# A nanobody against a HigA2-like helix-turn-helix protein

The target was a HigA2-like helix-turn-helix domain-containing protein from Glomeromycetes.

Target sequence: MEKVIKRMTRPGYRRINQGLLPNATTEEKLKYQLCQNISRHTRENNLAEKELGKKLGIDQVKVEYILFAHINKLILGELVAYVDNLHIPLEIKISSQDGRPETTPHRTH

Starting nanobody, numbered sequentially along the chain: QVQLQESGGGLVQAGGSLRLSCAASGNIYETFPMGWYRQAPGKEREFVAAINWFGFTKYADSVKGRFTISRDNAKNTVYLQMNSLKPEDTAVYYCASPFGEYWGQGTQVTVSS

Predicted structure:
């Protein structure tokens, strides 16, 4: 079997895994990572998809968007709120290379 | 570099079964939901099934109850078990990421009446 890979590029398609495509924004990468953490949490706690929706107060369409990382249908702020509601540990690090132009809260202790 | 290798297509009689495989190389497969899409002659590509890294699945209504998607994360391989095949299932089947950024050349499935 010959290994032939054709990258499919179409309007509205965008790679969301930062390791393989150069064009993902920081926001897109964060949305993707939060979706993955919610999916992992859901599986590790043996939650059915309906139970996840009930816990988060969202419909099953939104649950599907989260579980399958349809990040163009999701808002970063709502994903952060879902992570908080599920009590998933989250730490955000902001790096400075040459001086610090400014800071945001890096951690909660 | 992502490489997708599809296999398992062929000619089968209506009511029969086929199992498609998609082996992925590279790290894309470890974290992405993966799926199957199909395109019949003269029609647009349509979604068939998807599975995320943690085992959650979804299916197009036209295949629910007949097709089962699964994955073996240790082998970076996604499978599509197709049962109770109908002539309407005749298409080229593509393994792809859910957003269509990577896909193979496809494997032909032909269901005769």
């Amino acid at each position: 079997m010959e290994k032939v890979i054709k990258r499919m590029t179409r309007p509205g398609y965008r790679r969301i895994n930062q390791g393989l495509l150069p064009n993902a924004t920081t926001e897109e990468k964060l949305k993707y990572q939060l979706c993955q953490n919610i999916s992992r949490h859901t599986r590790e706690n043996n939650l059915a998809e309906k139970e996840l929706g009930k816990k988060l107060g969202i419909d099953q369409v939104k649950v599907e968007y989260i579980l399958f990382a349809h990040i163009n249908k999701l808002i970063l702020g709502e994903l952060v709120a879902y992570v908080d509601n599920l009590h998933i540990p989250l730490e955000i690090k902001i790096s400075s290379q040459d001086g610090r132009p400014e800071t945001t809260p890096h951690r909660t202790h | 570099q992502v490489q997708l290798q599809e296999s398992g297509g062929g000619l089968v009689q209506a009511g029969g079964s086929l199992r498609l495989s998609c082996a992925a190389s590279g790290n894309i497969y470890e974290t992405f939901p993966m799926g199957w899409y199909r395109q019949a002659p003269g029609k647009e590509r349509e979604f068939v099934a998807a599975i995320n890294w943690f085992g959650f699945t979804k299916y197009a209504d036209s295949v629910k109850g007949r097709f089962t998607i699964s994955r073996d994360n240790a082998k970076n391989t996604v499978y599509l078990q197709m049962n109770s095949l109908k002539p309407e299932d005749t298409a080229v089947y593509y393994c792809a990421s859910p957003f269509g950024e990577y896909w193979g050349q496809g494997t032909q499935v032909t269901v005769s009446s």

Every structure and binding outcome described here was computed rather than measured.

## CDR2 and the target's helices

With I28D, F54L and F56R in place, predicted binding fell sharply, and no reliable pose emerged. Binder I28 had made no steady contact, but F54 had lain against target Q36, S39, R40 and R43, and F56 against target T42, R43, E49 and L67. Aromatic rings suit the flat, charged ends of arginines, and a new arginine beside target R43 may have added repulsion.

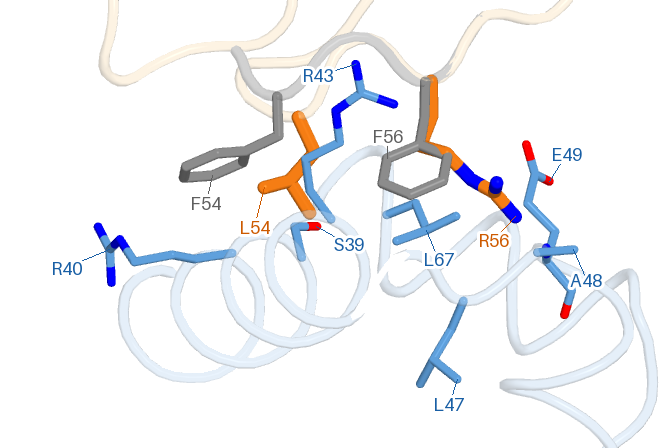
F56R and F54L overlaid on the parent pose near target R40, R43 and E49, with old side chains gray, new ones orange and target residues blue. In every panel, a dashed line is a polar contact in that particular model; only those that persist from model to model count as bonds in the text.

Modelled binding after F54Y, F56L and F99Y was far worse than that of the parent sequence, with no dependable pose. Both CDR2 phenylalanines changed again, along with binder F99, which had rested on target A69. Tyrosine keeps the ring but adds a hydroxyl that needs room and a partner, while leucine gives up the flat face. Any of these could have mattered.

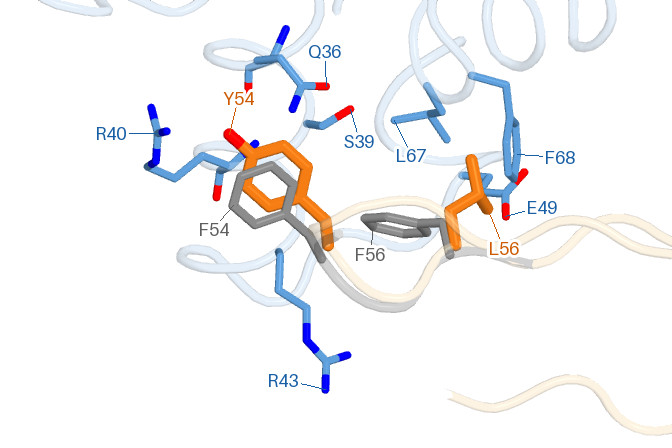
F54Y and F56L overlaid on the parent pose near target R40, R43 and L67.

In the N52V and F54L variant, predicted binding was greatly diminished and the pose uncertain. Binder N52 had hydrogen-bonded to target S39 and the backbone of target L67. A valine side chain can form neither bond, so the pair probably removed polar anchoring along with ring packing.

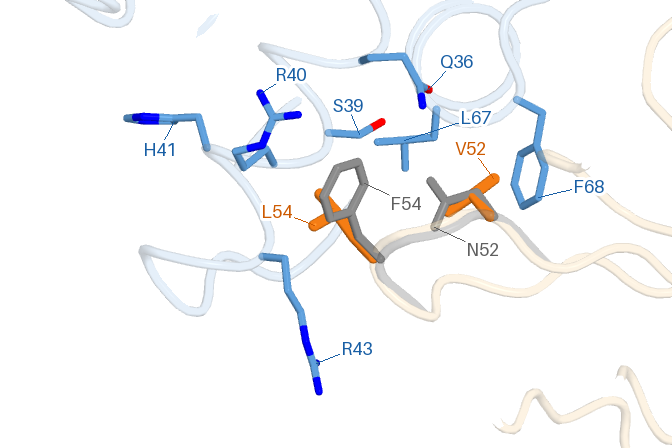
F54L and N52V overlaid on the parent pose near target S39, R43 and L67.

When F54G, K58N and G100V were applied, computed binding went down steeply, leaving no credible pose. Glycine removed the side chain at binder position 54, and neutral asparagine could not reproduce the salt bridge from binder K58 to target E64. Binder G100 had only grazed target M8 and Y13.

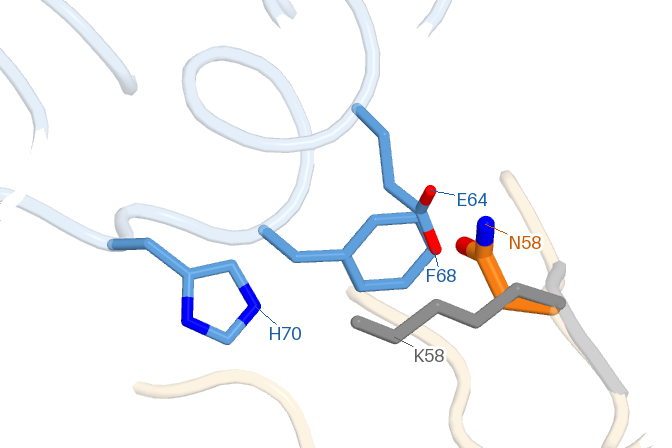
K58N overlaid on the parent pose near target E64, F68 and H70.

The binder bearing F54H, T57S and Y102R was predicted to underperform the parent sequence badly and found no clear placement. Histidine offered target R40 and R43 a smaller, more polar ring than F54 had. Binder Y102 had packed on target L21, an unpromising partner for arginine, whereas binder T57 had hardly touched the target.

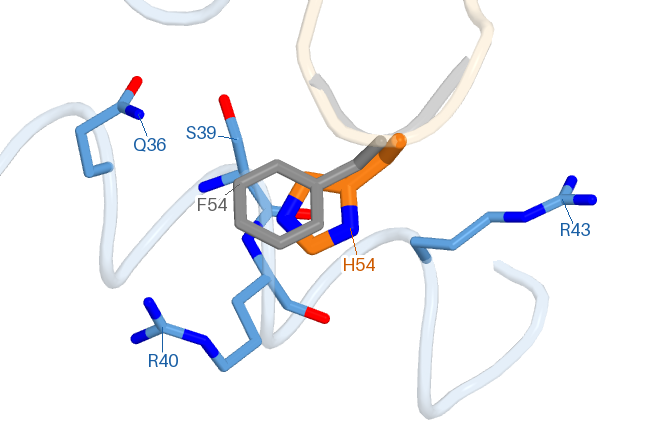
F54H overlaid on the parent pose near target Q36, S39, R40 and R43.

## CDR1, CDR3 and their neighbors

With P33V and F99G in place, predicted binding rose, and this variant became the parent sequence. Binder V33 packed on target F68 as proline had. G99 gave up the contact with target A69 and lightly brushed the target's R15–G19 stretch and L21.

The pose shifted: the backbone of binder Y29 gained a hydrogen bond to target Y32, and binder F32 reached target Q36 and S39. Binder T31 lost its bond to target Q36, and binder N52 its packing on target F68. A smaller, more flexible CDR3 may have allowed this resettling, though neither mutation was tested alone.

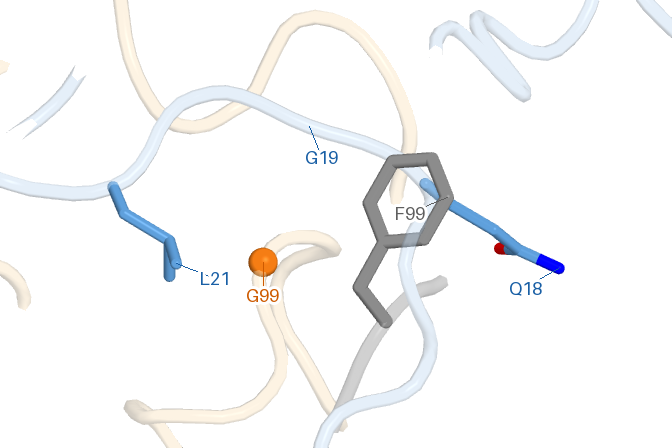
F99G near target Q18, G19 and L21, with the old binder overlaid on the new pose.

Modelled binding after F32W, F54Y and F56L was much worse than that of the new parent sequence, and no pose was trustworthy. Binder F32 had sat among target Y32, Q36, S39 and A69, where tryptophan may have been too large. The other two mutations had already appeared together in a failed variant, so the loss could not be pinned on size at position 32.

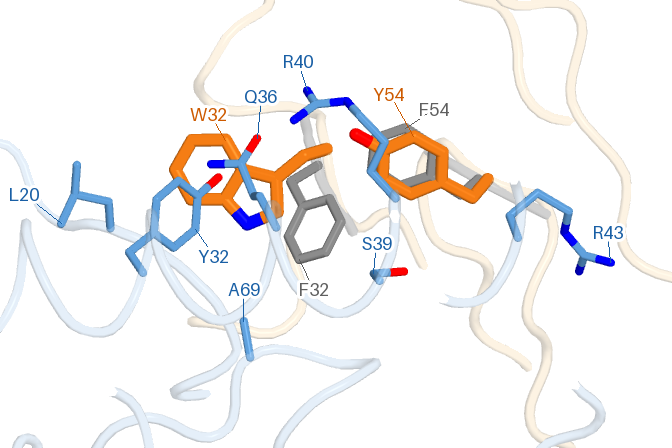
F54Y and F32W overlaid on the parent pose near target Y32, S39 and R43.

In the F32W, N52D and S97M variant, predicted binding was severely diminished, with no settled pose. Aspartate resembles asparagine in shape but cannot donate a hydrogen bond, which may have disrupted the links from binder N52 to target S39 and L67. Crowding by tryptophan was again possible, while binder S97 had no steady contact to lose.

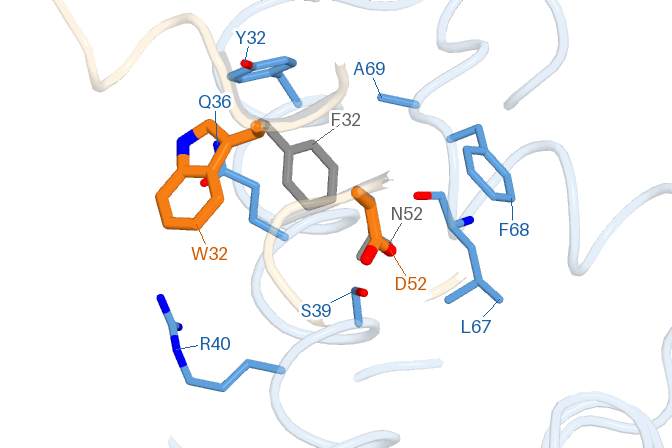
F32W and N52D overlaid on the parent pose near target Y32, S39 and L67.

When E30L and W53Y were applied, computed binding dropped heavily and the pose became unreliable. Binder E30 had only skimmed target Y32, and binder W53 had no lasting contact, so the contacts did not explain the result.

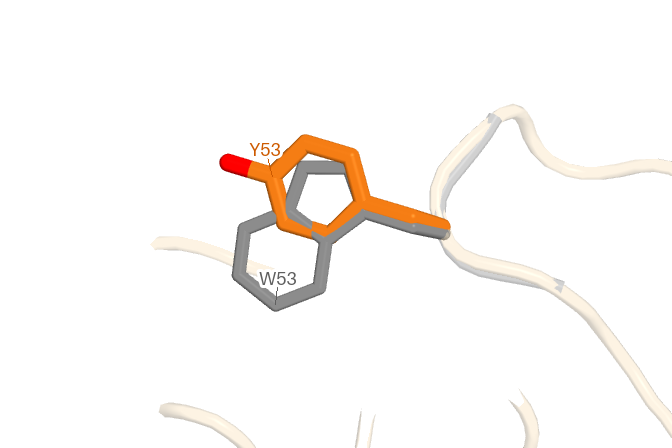
W53Y overlaid on the parent pose, with no target residue close enough to draw.

The binder bearing F32S and K58E was predicted to fall far short of the parent sequence. Binder S32 hydrogen-bonded to and packed on target Y32, but lost the ring's contacts with target Q36, S39 and A69. Binder E58 stayed on target F68 and formed a salt bridge with target R14, replacing the lysine's bonds to target E64 and H70.

As the pose shifted, binder N52, F56 and E101 lost contacts with target S39, E49 and L21, respectively. The new polar bonds apparently could not repay these losses.

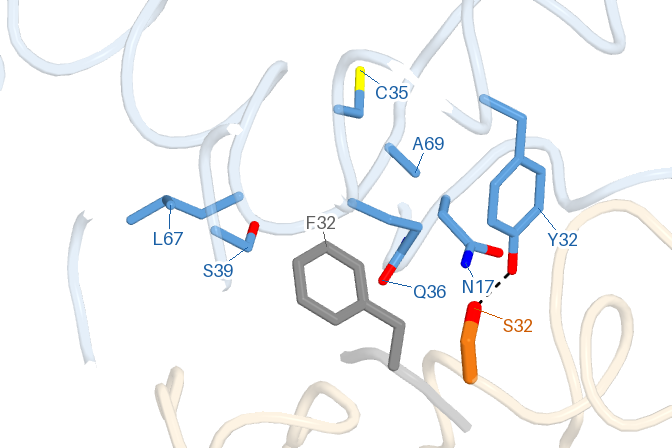
F32S near target Y32, C35, Q36, S39 and A69.

With Y29A and G99D in place, predicted binding fell steeply, and no convincing pose remained. Binder Y29 had bonded to target Y32 through its backbone, which alanine retains. Aspartate at binder position 99 brought bulk and charge close to the target loop around Q18, a plausible but unisolated cause.

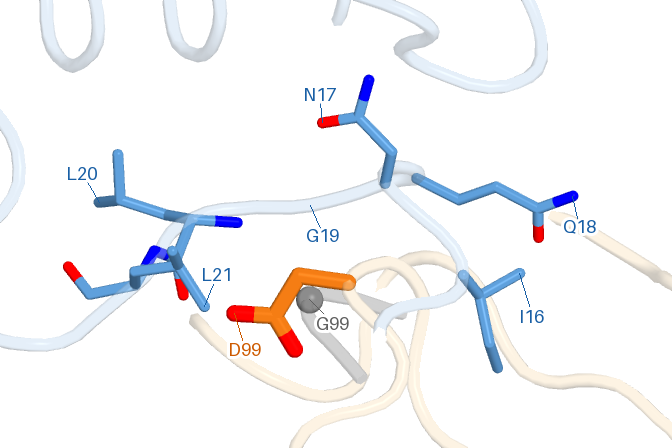
G99D overlaid on the parent pose near target N17, Q18, G19 and L21.

## The target's N17–P22 loop and the surrounding face

Modelled binding after E30L, T57R and E101A was better than that of the parent sequence, and all three mutations were carried forward. The pose shifted, and binder L30 packed on target L20, a hydrophobic pairing that glutamate had not offered. Binder R57, like threonine, only grazed target E49 and F68. Binder A101 traded packing on target L21 for light contact with L21 and P22.

Removing acidic side chains near this largely nonpolar stretch may have helped. E30L had earlier failed alongside W53Y, however, so it did not guarantee a gain.

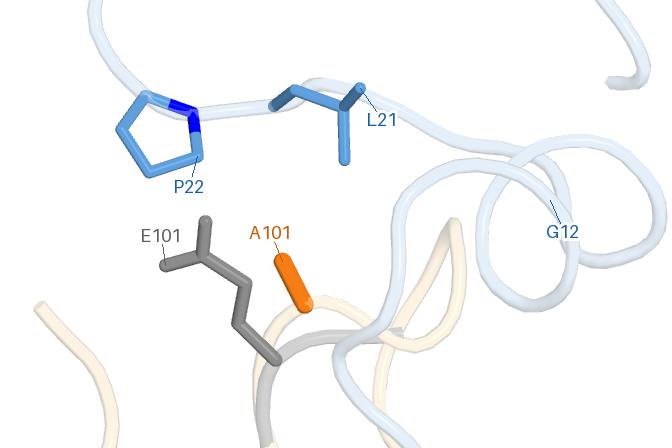
E101A near target G12, L21 and P22.

In the F54Y and R57F variant, predicted binding was greatly diminished and the binder adopted a different pose. Binder Y54 left target S39, R40 and R43, hydrogen-bonding instead to the backbone of target Y13 and I16 and packing on I16, Q18 and H70. Binder F57 merely brushed target L21. The new contacts seemed a poor substitute for the original arrangement.

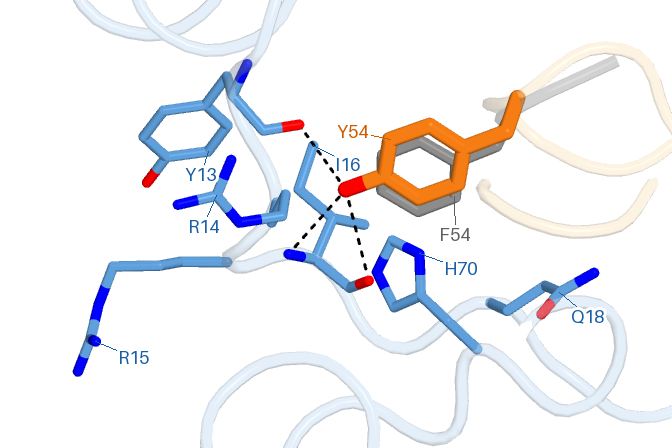
F54Y near target Y13, I16, Q18 and H70, with the old binder overlaid on the new pose.

When R57M, K58W and P98H were applied, computed binding went far down, without a reliable pose. Binder R57 had little contact to lose, but tryptophan could not replace the salt bridge from binder K58 to target E64. Binder P98 had packed on target G19, where histidine may have been too bulky.

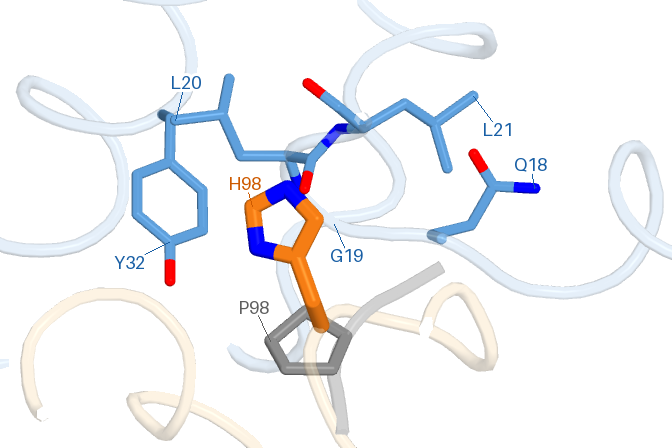
P98H overlaid on the parent pose near target Q18, G19 and L20.

The binder bearing Y29H and N52V was predicted to underperform the parent sequence by a wide margin. Binder Y29 had by then packed on target Y32 and hydrogen-bonded to both Y32 and Q33, whereas H29 only grazed target Y32 and Q36. Binder V52 packed on target F68 but lost the bonds to target S39 and L67. Binder L30 and P98 also left target L20 and G19, suggesting that the disturbance spread.

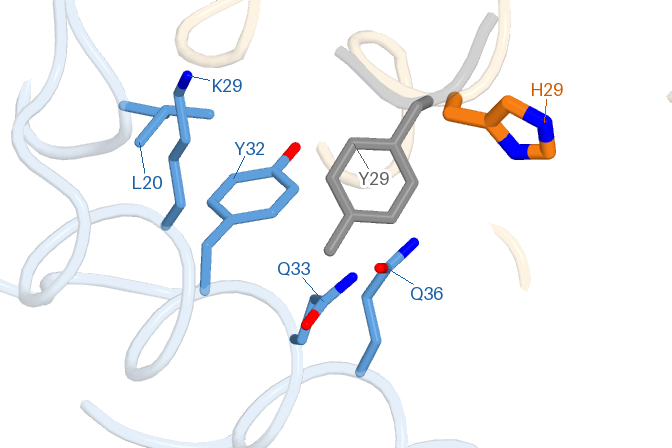
Y29H near target Y32, Q33 and Q36.

With F54L and G99L in place, predicted binding fell sharply and the pose shifted. Binder L54 moved from the target arginines to target Q18 and H70. Binder G99 had formed a backbone-to-backbone hydrogen bond with target Q18, but L99 made no steady contact, perhaps because its side chain prevented a close approach. Binder L30 lost target L20, and binder F32 lost target C35 and A69.

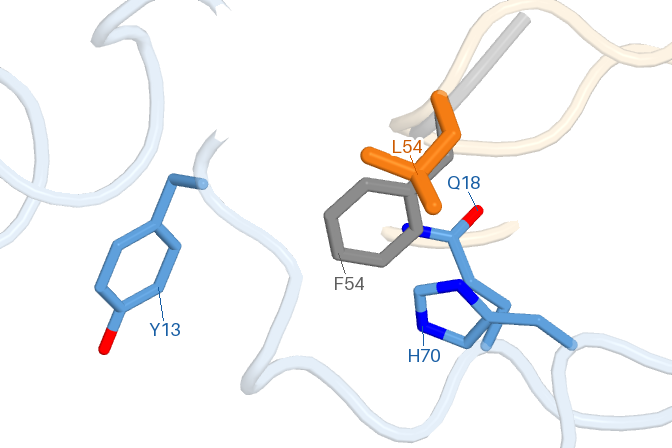
F54L near target Y13, Q18 and H70, with the old binder overlaid on the new pose.

## The interface as a whole

The best design carried E30L, P33V, T57R, F99G and E101A. It was predicted to bind far better than the starting nanobody, with a confidently modelled interface.

Final sequence: QVQLQESGGGLVQAGGSLRLSCAASGNIYLTFVMGWYRQAPGKEREFVAAINWFGFRKYADSVKGRFTISRDNAKNTVYLQMNSLKPEDTAVYYCASPGGAYWGQGTQVTVSS

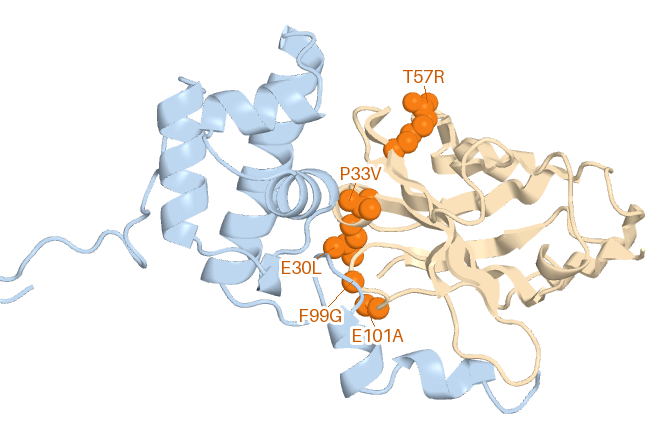
The final complex, with the target pale blue, the binder pale orange and the side chains that differ from the start as orange spheres.

Because mutations always came in groups, the preferences at individual positions remained inferences. In CDR2, the predictions favored phenylalanines at binder positions 54 and 56 against the target surface around R40, R43 and L67. They also favored asparagine at 52 to bond with target S39 and L67, and lysine at 58 to pair with target E64.

In CDR1, they favored tyrosine at 29 against target Y32 and Q33, leucine at 30 on target L20, and phenylalanine at 32 among target Y32, C35, Q36, S39 and A69. Compact nonpolar side chains, binder V33 and A50, covered target F68. Along the target loop, the favored binder placed P98 on target G19, G99 against the backbone of target Q18 and a small residue at 101, while framework Y37 hydrogen-bonded to target N17.

The predictions argued against replacing either CDR2 phenylalanine, even with a similar residue, and against removing the amide at 52 or the positive charge at 58. They also disfavored resizing the side chain at 32 or adding bulk at 98 and 99.